Design review of a minibinder against glucose 1-dehydrogenase

The starting design was an 85-residue minibinder that laid two helices against glucose 1-dehydrogenase [NAD(P)(+)], covering part of the target's C-terminal region and a helix near its N terminus. All structures and outcomes described here came from computation, and no affinity was measured.

Target sequence: MSNVENQKLVVITGVTQGLGRAMVDRFSELGWIVAGCGRSVEKIEQIKRELSNKHDFQVVDVSNDQSVHTWSETILQRYGAPDLIINNASIINKNAPIWEVTAKEWETVMNINVNGVVHVIRSFVPAMIKVNRGTIINISSDWGRNGEAMLAPYCASKFAVEGLTQSLALELPKEITVVALDPGGGINTAMLQSSAPEYVGEAPNPESWSKVAVPYMLSLTSEYNGKSLTCPEVR

Starting design: SNSERRRKKEEKKLEEMYGQLDPFLKALGELGEEVQELMAAVAADPGDEDTRQQLVNAIREYLFQKEGVVELAKNILEKEEELAQ

Backbone model:
């Protein structure tokens, strides 16, 4: 039995809205198999109705290691090792000075933005190493490279993503690439709405972004391993 | 002064954009060669549905990369024109 006619597989977290949903649509259009997850039952069911059943969409909270592991077992059994992993699931804290951020909100941001990336890596990357190929893209931010007032939990989490990406790049076999990728400013409407709502109407939509971002991701070869990159801007 | 700092910032941004263009151009070159090879293979065996599907997929990826290059190139040309003024 051959895997799904040798079609390529992308695993994407955080697919129910924004950049994640746009990437799902672009990879599906490209002919890839998409394995996606998100927390919204309703939105996952909607995606399943709108796209071919050759894809796999499940309700998974990436902050839960066991849930990610169980999900990965079904994906690996059905399709084998992914050709591309996009760690996109992320949240941003409510704007506040750090001493006014609750411990719970801090933990939630770190658990999703940092631990969620680690959970996916732990569950999927061993299979990629076994077949000795693939690319991992950890969605970062300019706020993972520069601090910003009122956004300390988010910034800290994205700096952590930058750091873990560099370490992982040194550990992977040379045939597997990992990068930290800033999608470019002013795109993620949910995140933009929270952090800088005055720019929402001027921001390019996720669909326009994905027309450049997806081919950019696909163009990244091993010479970019461990790099902190930024998607080309969209007009 | 502020005018000089703004120009240097824009020049650095343009340099970054040229760096972003490089992987697109390499990908297009490789895909173009793949498409040509698959076109020849399909011509040699037109009934080979697997090879024909590979050709369709390669063309689709080529178009995705070309679309990305077009968008980035337009932005680069606009930035070059702004700096020339």
């Amino acid at each position: 039995m051959s895997n799904v006619e040798n079609q390529k597989l992308v695993v994407i977290t955080g697919v129910t809205q924004g950049l994640g949903r746009a990437m799902v649509d672009r990879f599906s259009e490209l002919g890839w198999i998409v394995a996606g997850c998100g927390r919204s039952v309703e939105k996952i069911e909607q995606i399943k109705r709108e796209l071919s059943n050759k894809h796999d969409f499940q309700v998974v909270d990436v902050s839960n290691d066991q849930s990610v592991h169980t999900w990965s077992e079904t994906i690996l059994q059905r399709y084998g090792a992914p050709d591309l992993i996009i760690n996109n699931a992320s949240i941003i804290n409510k704007n506040a000075p750090i001493w006014e951020v609750t411990a719970k909100e801090w933990e939630t941001v770190m658990n999703i933005n940092v631990n969620g990336v680690v959970h996916v890596i732990r569950s999927f990357v061993p299979a990629m190493i076994k077949v000795n190929r693939g690319t991992i893209i950890n969605i970062s931010s300019d706020w993972g490279r520069n601090g910003e007032a009122m956004l300390a939990p988010y910034c800290a989490s994205k700096f952590a993503v930058e750091g873990l990406t560099q370490s992982l790049a040194l550990e992977l076999p040379k045939e597997i690439t990992v990068v930290a990728l800033d999608p470019g400013g002013g795109i993620n409407t949910a995140m933009l709405q929270s952090s800088a709502p005055e720019y929402v109407g001027e921001a390019p939509n996720p669909e326009s972004w994905s027309k450049v971002a997806v081919p950019y991701m696909l163009s990244l070869t091993s010479e970019y391993n461990g790099k902190s990159l930024t998607c080309p801007e969209v007009r | 002064s502020n005018s000089e700092r703004r120009r240097k910032k824009e020049e650095k941004k343009l340099e970054e954009m040229y760096g972003q263009l490089d992987p697109f151009l390499k990908a297009l070159g490789e895909l173009g060669e793949e498409v040509q090879e698959l076109m020849a293979a399909v011509a040699a065996d037109p009934g080979d549905e697997d090879t024909r599907q590979q050709l369709v997929n390669a063309i689709r990826e080529y178009l995705f990369q070309k679309e990305g290059v077009v968008e980035l190139a337009k932005n680069i040309l606009e930035k070059e024109e702004e700096l020339a003024q």

On binder helix 1, Gln20 and Phe24 rested against target Tyr216 and Pro232, while Pro23 and Ala27 met target Ser219. On helix 2, Phe64 lay across target Arg26, Glu29 and Leu30, Gln65 hydrogen-bonded to the backbone of target Pro215, and Asn75 reached the target's tail. Each step mutated the best design so far, called the parent sequence, and was compared with it.

Step 1, p.Ala27Leu in helix 1, was predicted to make the binder neither tighter nor looser than the parent sequence. Leucine met target Ser219 just as alanine had, so the extra bulk found no new partner. Elsewhere, binder Phe64 traded target Glu29 for Pro215, and binder Lys13 lost its salt bridge to target Glu233. The mutation was not kept.

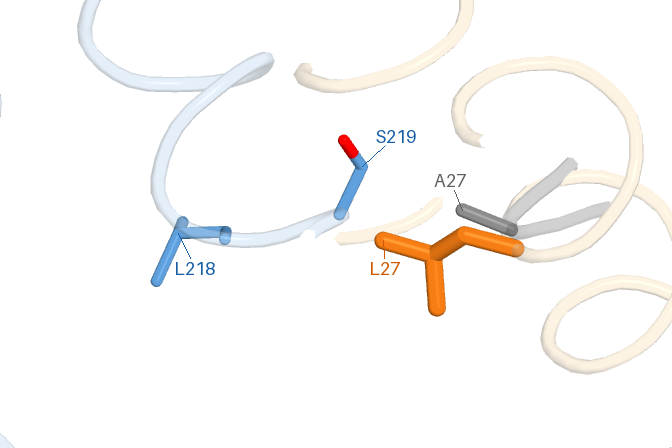
The p.Ala27Leu site, with the old side chain in gray, the new one in orange, and target Leu218 and Ser219 in blue. The close-ups each come from a single predicted structure, whose polar contacts are dashed; some don't hold up in repeat predictions, and the text doesn't count them.

In step 2, p.Asn75Ser in helix 2 left the modelled interaction about as strong as before. Asparagine had hydrogen-bonded to the backbone of target Glu233 and leaned on Arg235, whereas the shorter serine only grazed them. Those contacts apparently contributed little, and Asn75 stayed.

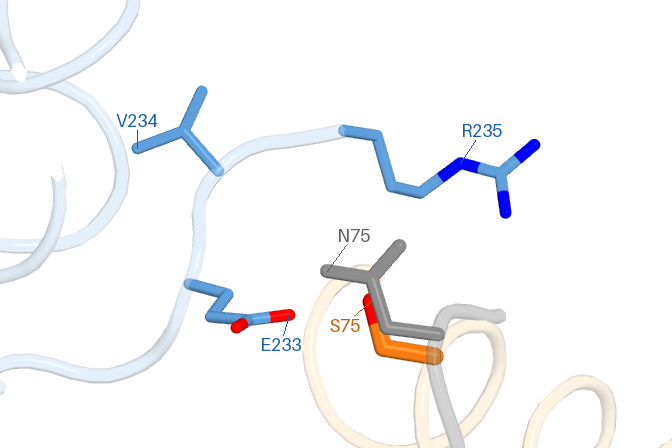
The p.Asn75Ser site beside target Glu233, Val234 and Arg235.

Computed results for step 3, p.Glu61Leu in helix 2, suggested essentially unchanged binding. Glutamate had only brushed target Leu30 and Leu218, and leucine settled against Leu30. This added hydrophobic contact brought no clear benefit, and the parent sequence stood.

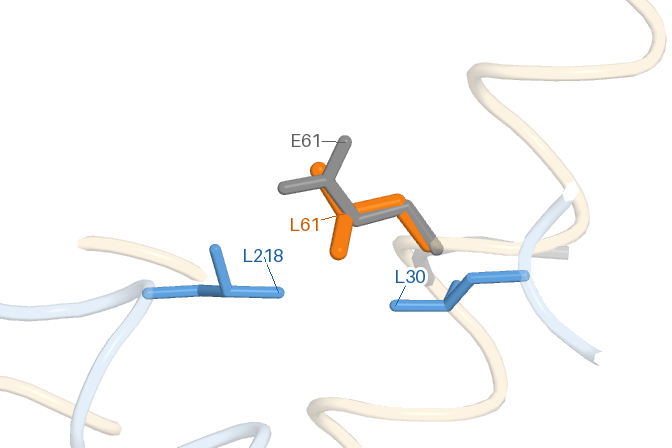
The p.Glu61Leu site with target Leu30 and Leu218.

Upon p.Leu63Lys in step 4, the complex was predicted to form more readily. Neither side chain at this helix 2 position held a lasting contact with the target, although binder Glu61 now lay against target Leu218. The contacts offered no clear explanation for the gain. Lys63 was carried forward.

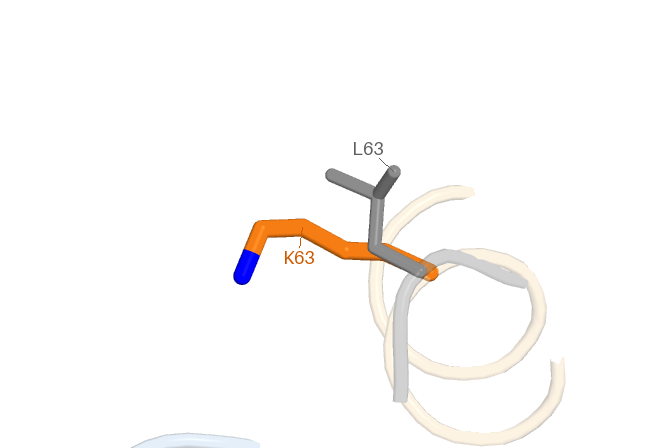
The p.Leu63Lys site, with no target residue near enough to draw.

Step 5 introduced p.Phe24Met in helix 1, and it greatly raised predicted affinity. Phenylalanine had touched target Pro215, Tyr216 and Pro232; methionine kept the first two and exchanged Pro232 for Ser219. Binder Phe64 gained target Val214, and binder Asp22 no longer sat near the like charge of target Glu223, though binder Pro23 and Asp50 lost contacts with target Ser219 and Asn6, respectively. A flexible hydrophobic chain may have fitted this target helix better than a rigid ring. Met24 joined the parent sequence.

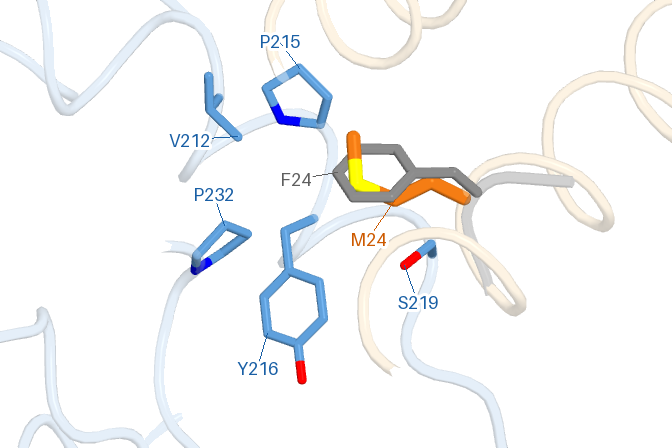
The p.Phe24Met site among target Pro215, Tyr216, Ser219 and Pro232.

Step 6, p.Phe64Met + p.Gln65Arg in helix 2, was expected to give a far looser binder and was dropped. In the parent sequence, Phe64 spanned target Arg26, Leu30, Val214 and Pro215, while Gln65 bonded to the backbone of that proline. The variant could not be placed reliably, so its contacts were unknown, and neither mutation could be blamed alone.

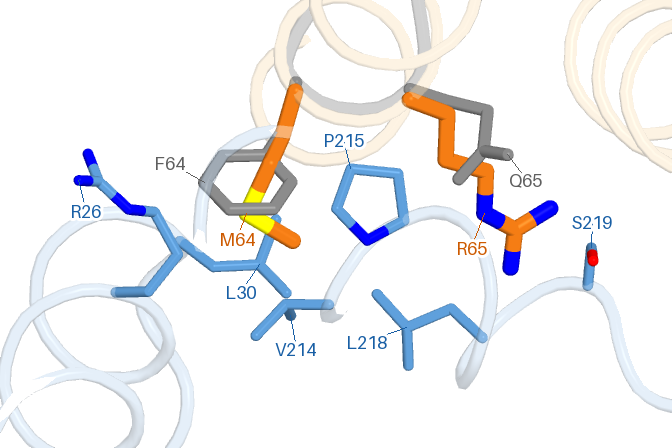
The p.Phe64Met + p.Gln65Arg variant laid onto the parent pose, with target Arg26, Leu30, Val214, Pro215 and Ser219.

In step 7, p.Phe64Leu made the computed interaction much weaker. The binder shifted: leucine lay against target Arg26, Glu29 and Leu30, with a backbone hydrogen bond to Arg26, but no longer reached Val214 or Pro215. Binder Asn57 and Gln65 lost their hydrogen bonds to the target backbone, and binder Glu61 left target Leu30. Hydrophobicity alone seemed insufficient, probably because bridging the two target helices took the ring's size and shape. Phe64 was retained.

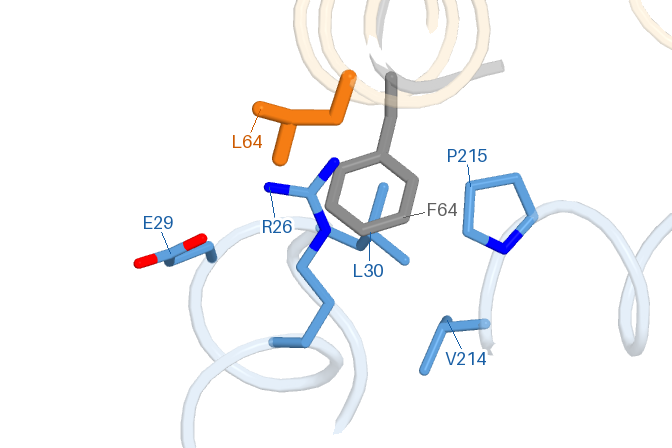
The p.Phe64Leu site with target Arg26, Glu29, Leu30, Val214 and Pro215.

Modelling p.Phe64Arg in step 8 suggested far poorer binding, and it too was discarded. No dependable bound arrangement emerged. Arginine would have brought a positive charge close to target Arg26 and into the largely nonpolar patch that the ring had covered, a plausible mismatch.

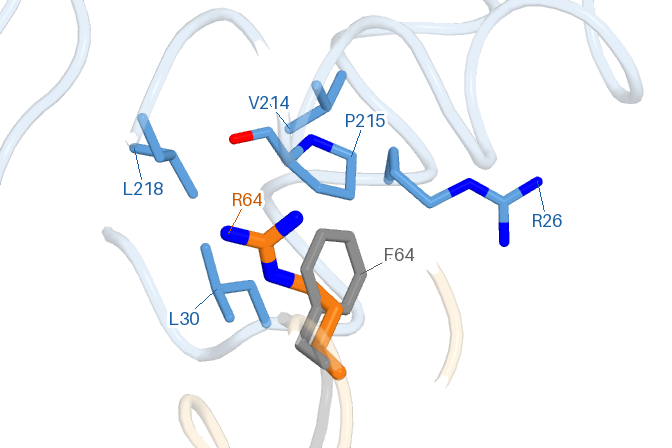
The p.Phe64Arg variant laid onto the parent pose, with target Arg26, Leu30, Val214, Pro215 and Leu218.

With p.Gln20Thr + p.Phe64Val in step 9, the complex was predicted to form much less readily. On helix 1, threonine still touched target Tyr216 and Pro232 but lacked glutamine's hydrogen bonds to the backbone of target Thr230 and Cys231. On helix 2, valine kept target Arg26 and Leu30 but lost Val214 and Pro215. Binder Gln65 exchanged its bond to target Pro215 for contact with Leu218, and binder Lys79 paired with target Glu233. Either shortened side chain could have caused the decline, and neither was kept.

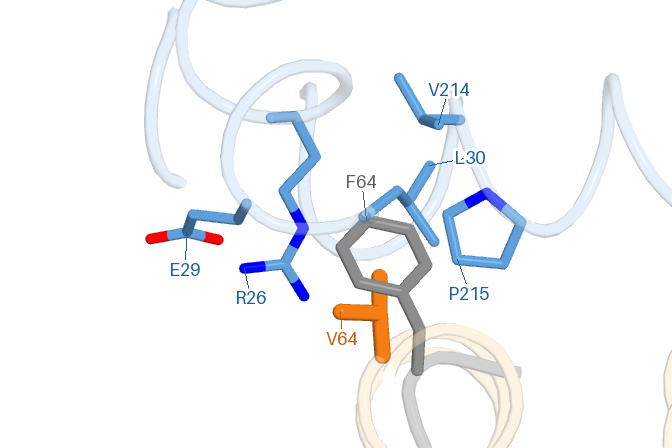
The p.Phe64Val site with target Arg26, Leu30, Val214 and Pro215.

Step 10, p.Asn75Tyr, was predicted to make a tighter binder. By then asparagine only skimmed the target's last three residues, whereas tyrosine lay against target Val234 and Arg235. Its broad ring probably offered the valine and the arginine's long side chain a surface that neither asparagine nor serine could. Tyr75 was adopted, although binder Asn57 lost its bond to target Asn6 and binder Glu61 its contact with target Leu30.

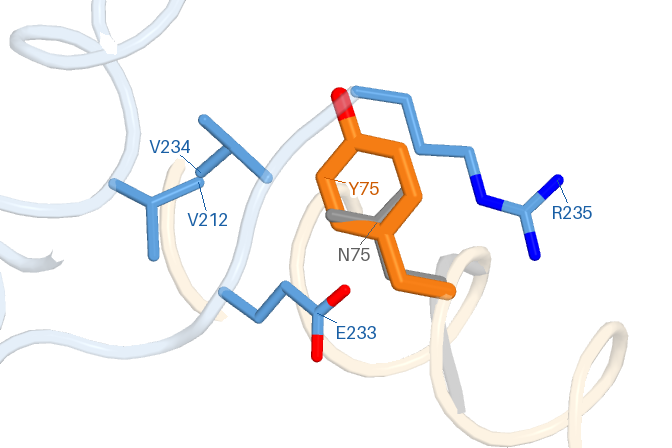
The p.Asn75Tyr site with target Val212, Glu233, Val234 and Arg235.

In step 11, p.Gln20Glu made the modelled interaction far weaker, and the binder's placement became uncertain. Glutamine had nestled against target Tyr216 and Pro232 while bonding to the backbone of Thr230 and Cys231. Glutamate has nearly the same shape but cannot donate hydrogen bonds, and its charge was probably costly beside backbone carbonyls. Gln20 stayed.

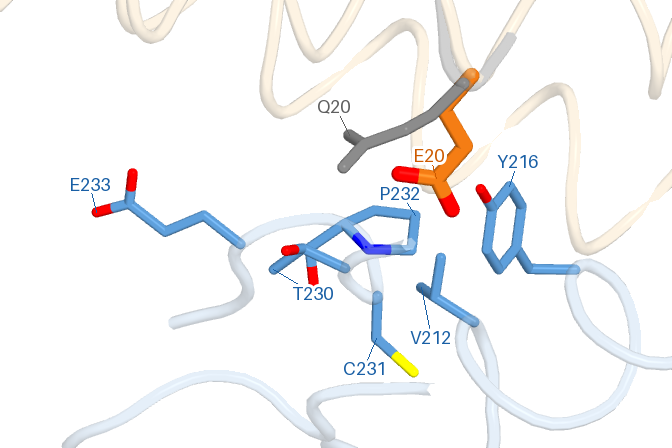
The p.Gln20Glu variant laid onto the parent pose, with target Tyr216, Thr230, Cys231 and Pro232.

Predictions for step 12, p.Glu61Asp, suggested little change in binding. Glutamate now formed a salt bridge with target Lys8, which the shorter aspartate gave up, merely grazing target Leu30. The ion pair thus seemed dispensable, and the parent sequence was left alone.

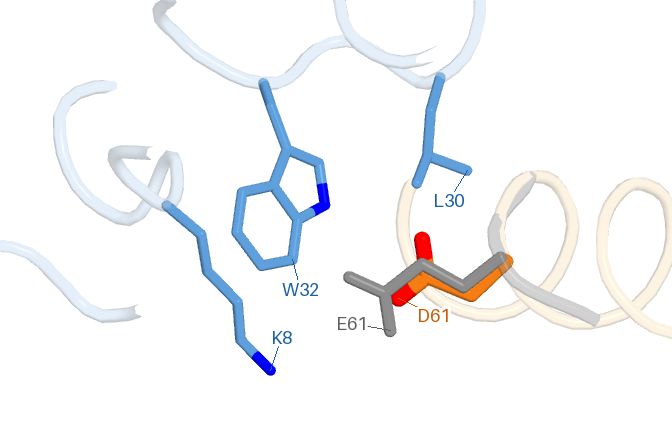
The p.Glu61Asp site with target Lys8, Leu30 and Trp32.

Upon p.Gly68Lys + p.Glu78Lys in step 13, both in helix 2, the complex was expected to form far less readily. Gly68 had lightly touched target Lys211, Val212 and Pro215, and binder Glu78 had brushed target Arg235; the variant yielded no trustworthy placement. Crowding at position 68 or repulsion from the target's positive charges could have been responsible, but the mutations were not tested separately. Both were dropped.

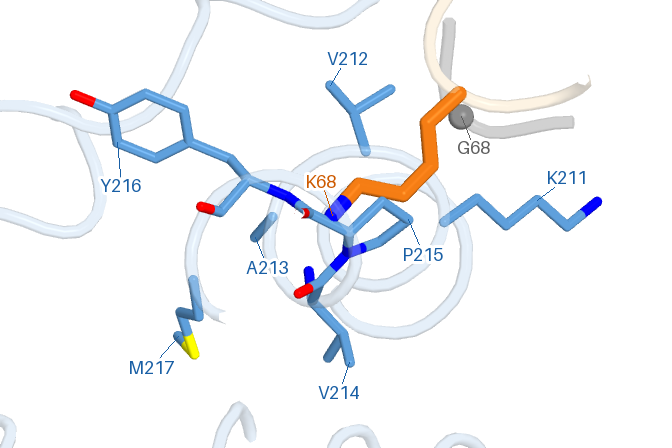
The p.Gly68Lys mutation laid onto the parent pose, with target Lys211 through Met217.

Step 14 introduced p.Glu78Gly, and it kept predicted affinity about the same. The faint contact with target Arg235 disappeared, while binder Lys79 gained a salt bridge to target Glu233. The glutamate appeared to matter little, and the mutation was not carried forward.

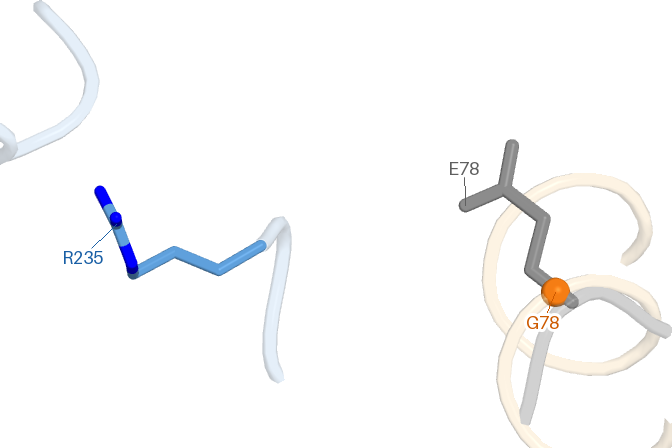
The p.Glu78Gly site beside target Arg235.

Step 15, p.Pro23Ile + p.Glu78Ala, gave a binder predicted to be tighter, and both mutations were kept. On helix 1, proline had contacted only target Tyr224, while isoleucine also covered Tyr216 and Ser219. Binder Ala78 gave up the faint contact with target Arg235. Binder Asn57 and Gln65 gained hydrogen bonds to target Asn6 and Ser219, respectively. Against that, binder Gln20 lost its bond to target Cys231, binder Glu71 left target Val212, and binder Glu10 approached the like-charged target Glu233. Isoleucine's wider nonpolar contact seemed the likelier source of the gain, but it was never tested alone.

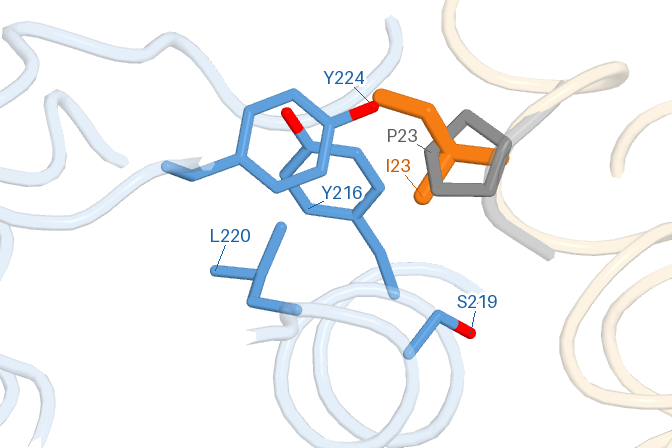
The p.Pro23Ile site with target Tyr216, Ser219, Leu220 and Tyr224.

The best design overall carried p.Pro23Ile + p.Phe24Met + p.Leu63Lys + p.Asn75Tyr + p.Glu78Ala. It was predicted to bind far better than the starting design, with a confidently modelled interface.

Final design: SNSERRRKKEEKKLEEMYGQLDIMLKALGELGEEVQELMAAVAADPGDEDTRQQLVNAIREYKFQKEGVVELAKYILAKEEELAQ

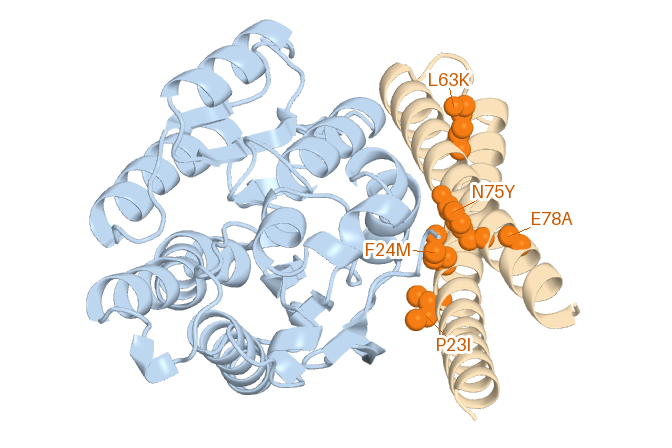
The whole final complex, with the target in pale blue, the binder in pale orange, and side chains that differ from the start as orange spheres.

The predictions favored a binder anchored by Phe64, whose ring joined target Arg26 and Leu30 to Val214 and Pro215, and by Gln20, whose neutral amide suited the target backbone at Thr230. Around these, they preferred flexible methionine at binder position 24 and aromatic tyrosine at 75, against the target's tail. Isoleucine at 23, tested only with Ala78, was also favored, as was lysine at 63 for unclear reasons. The substitutions tried singly at binder positions 27, 61 and 78 made little difference. The predictions argued against smaller or charged residues at 64, a negative charge at 20, and lysines together at 68 and 78.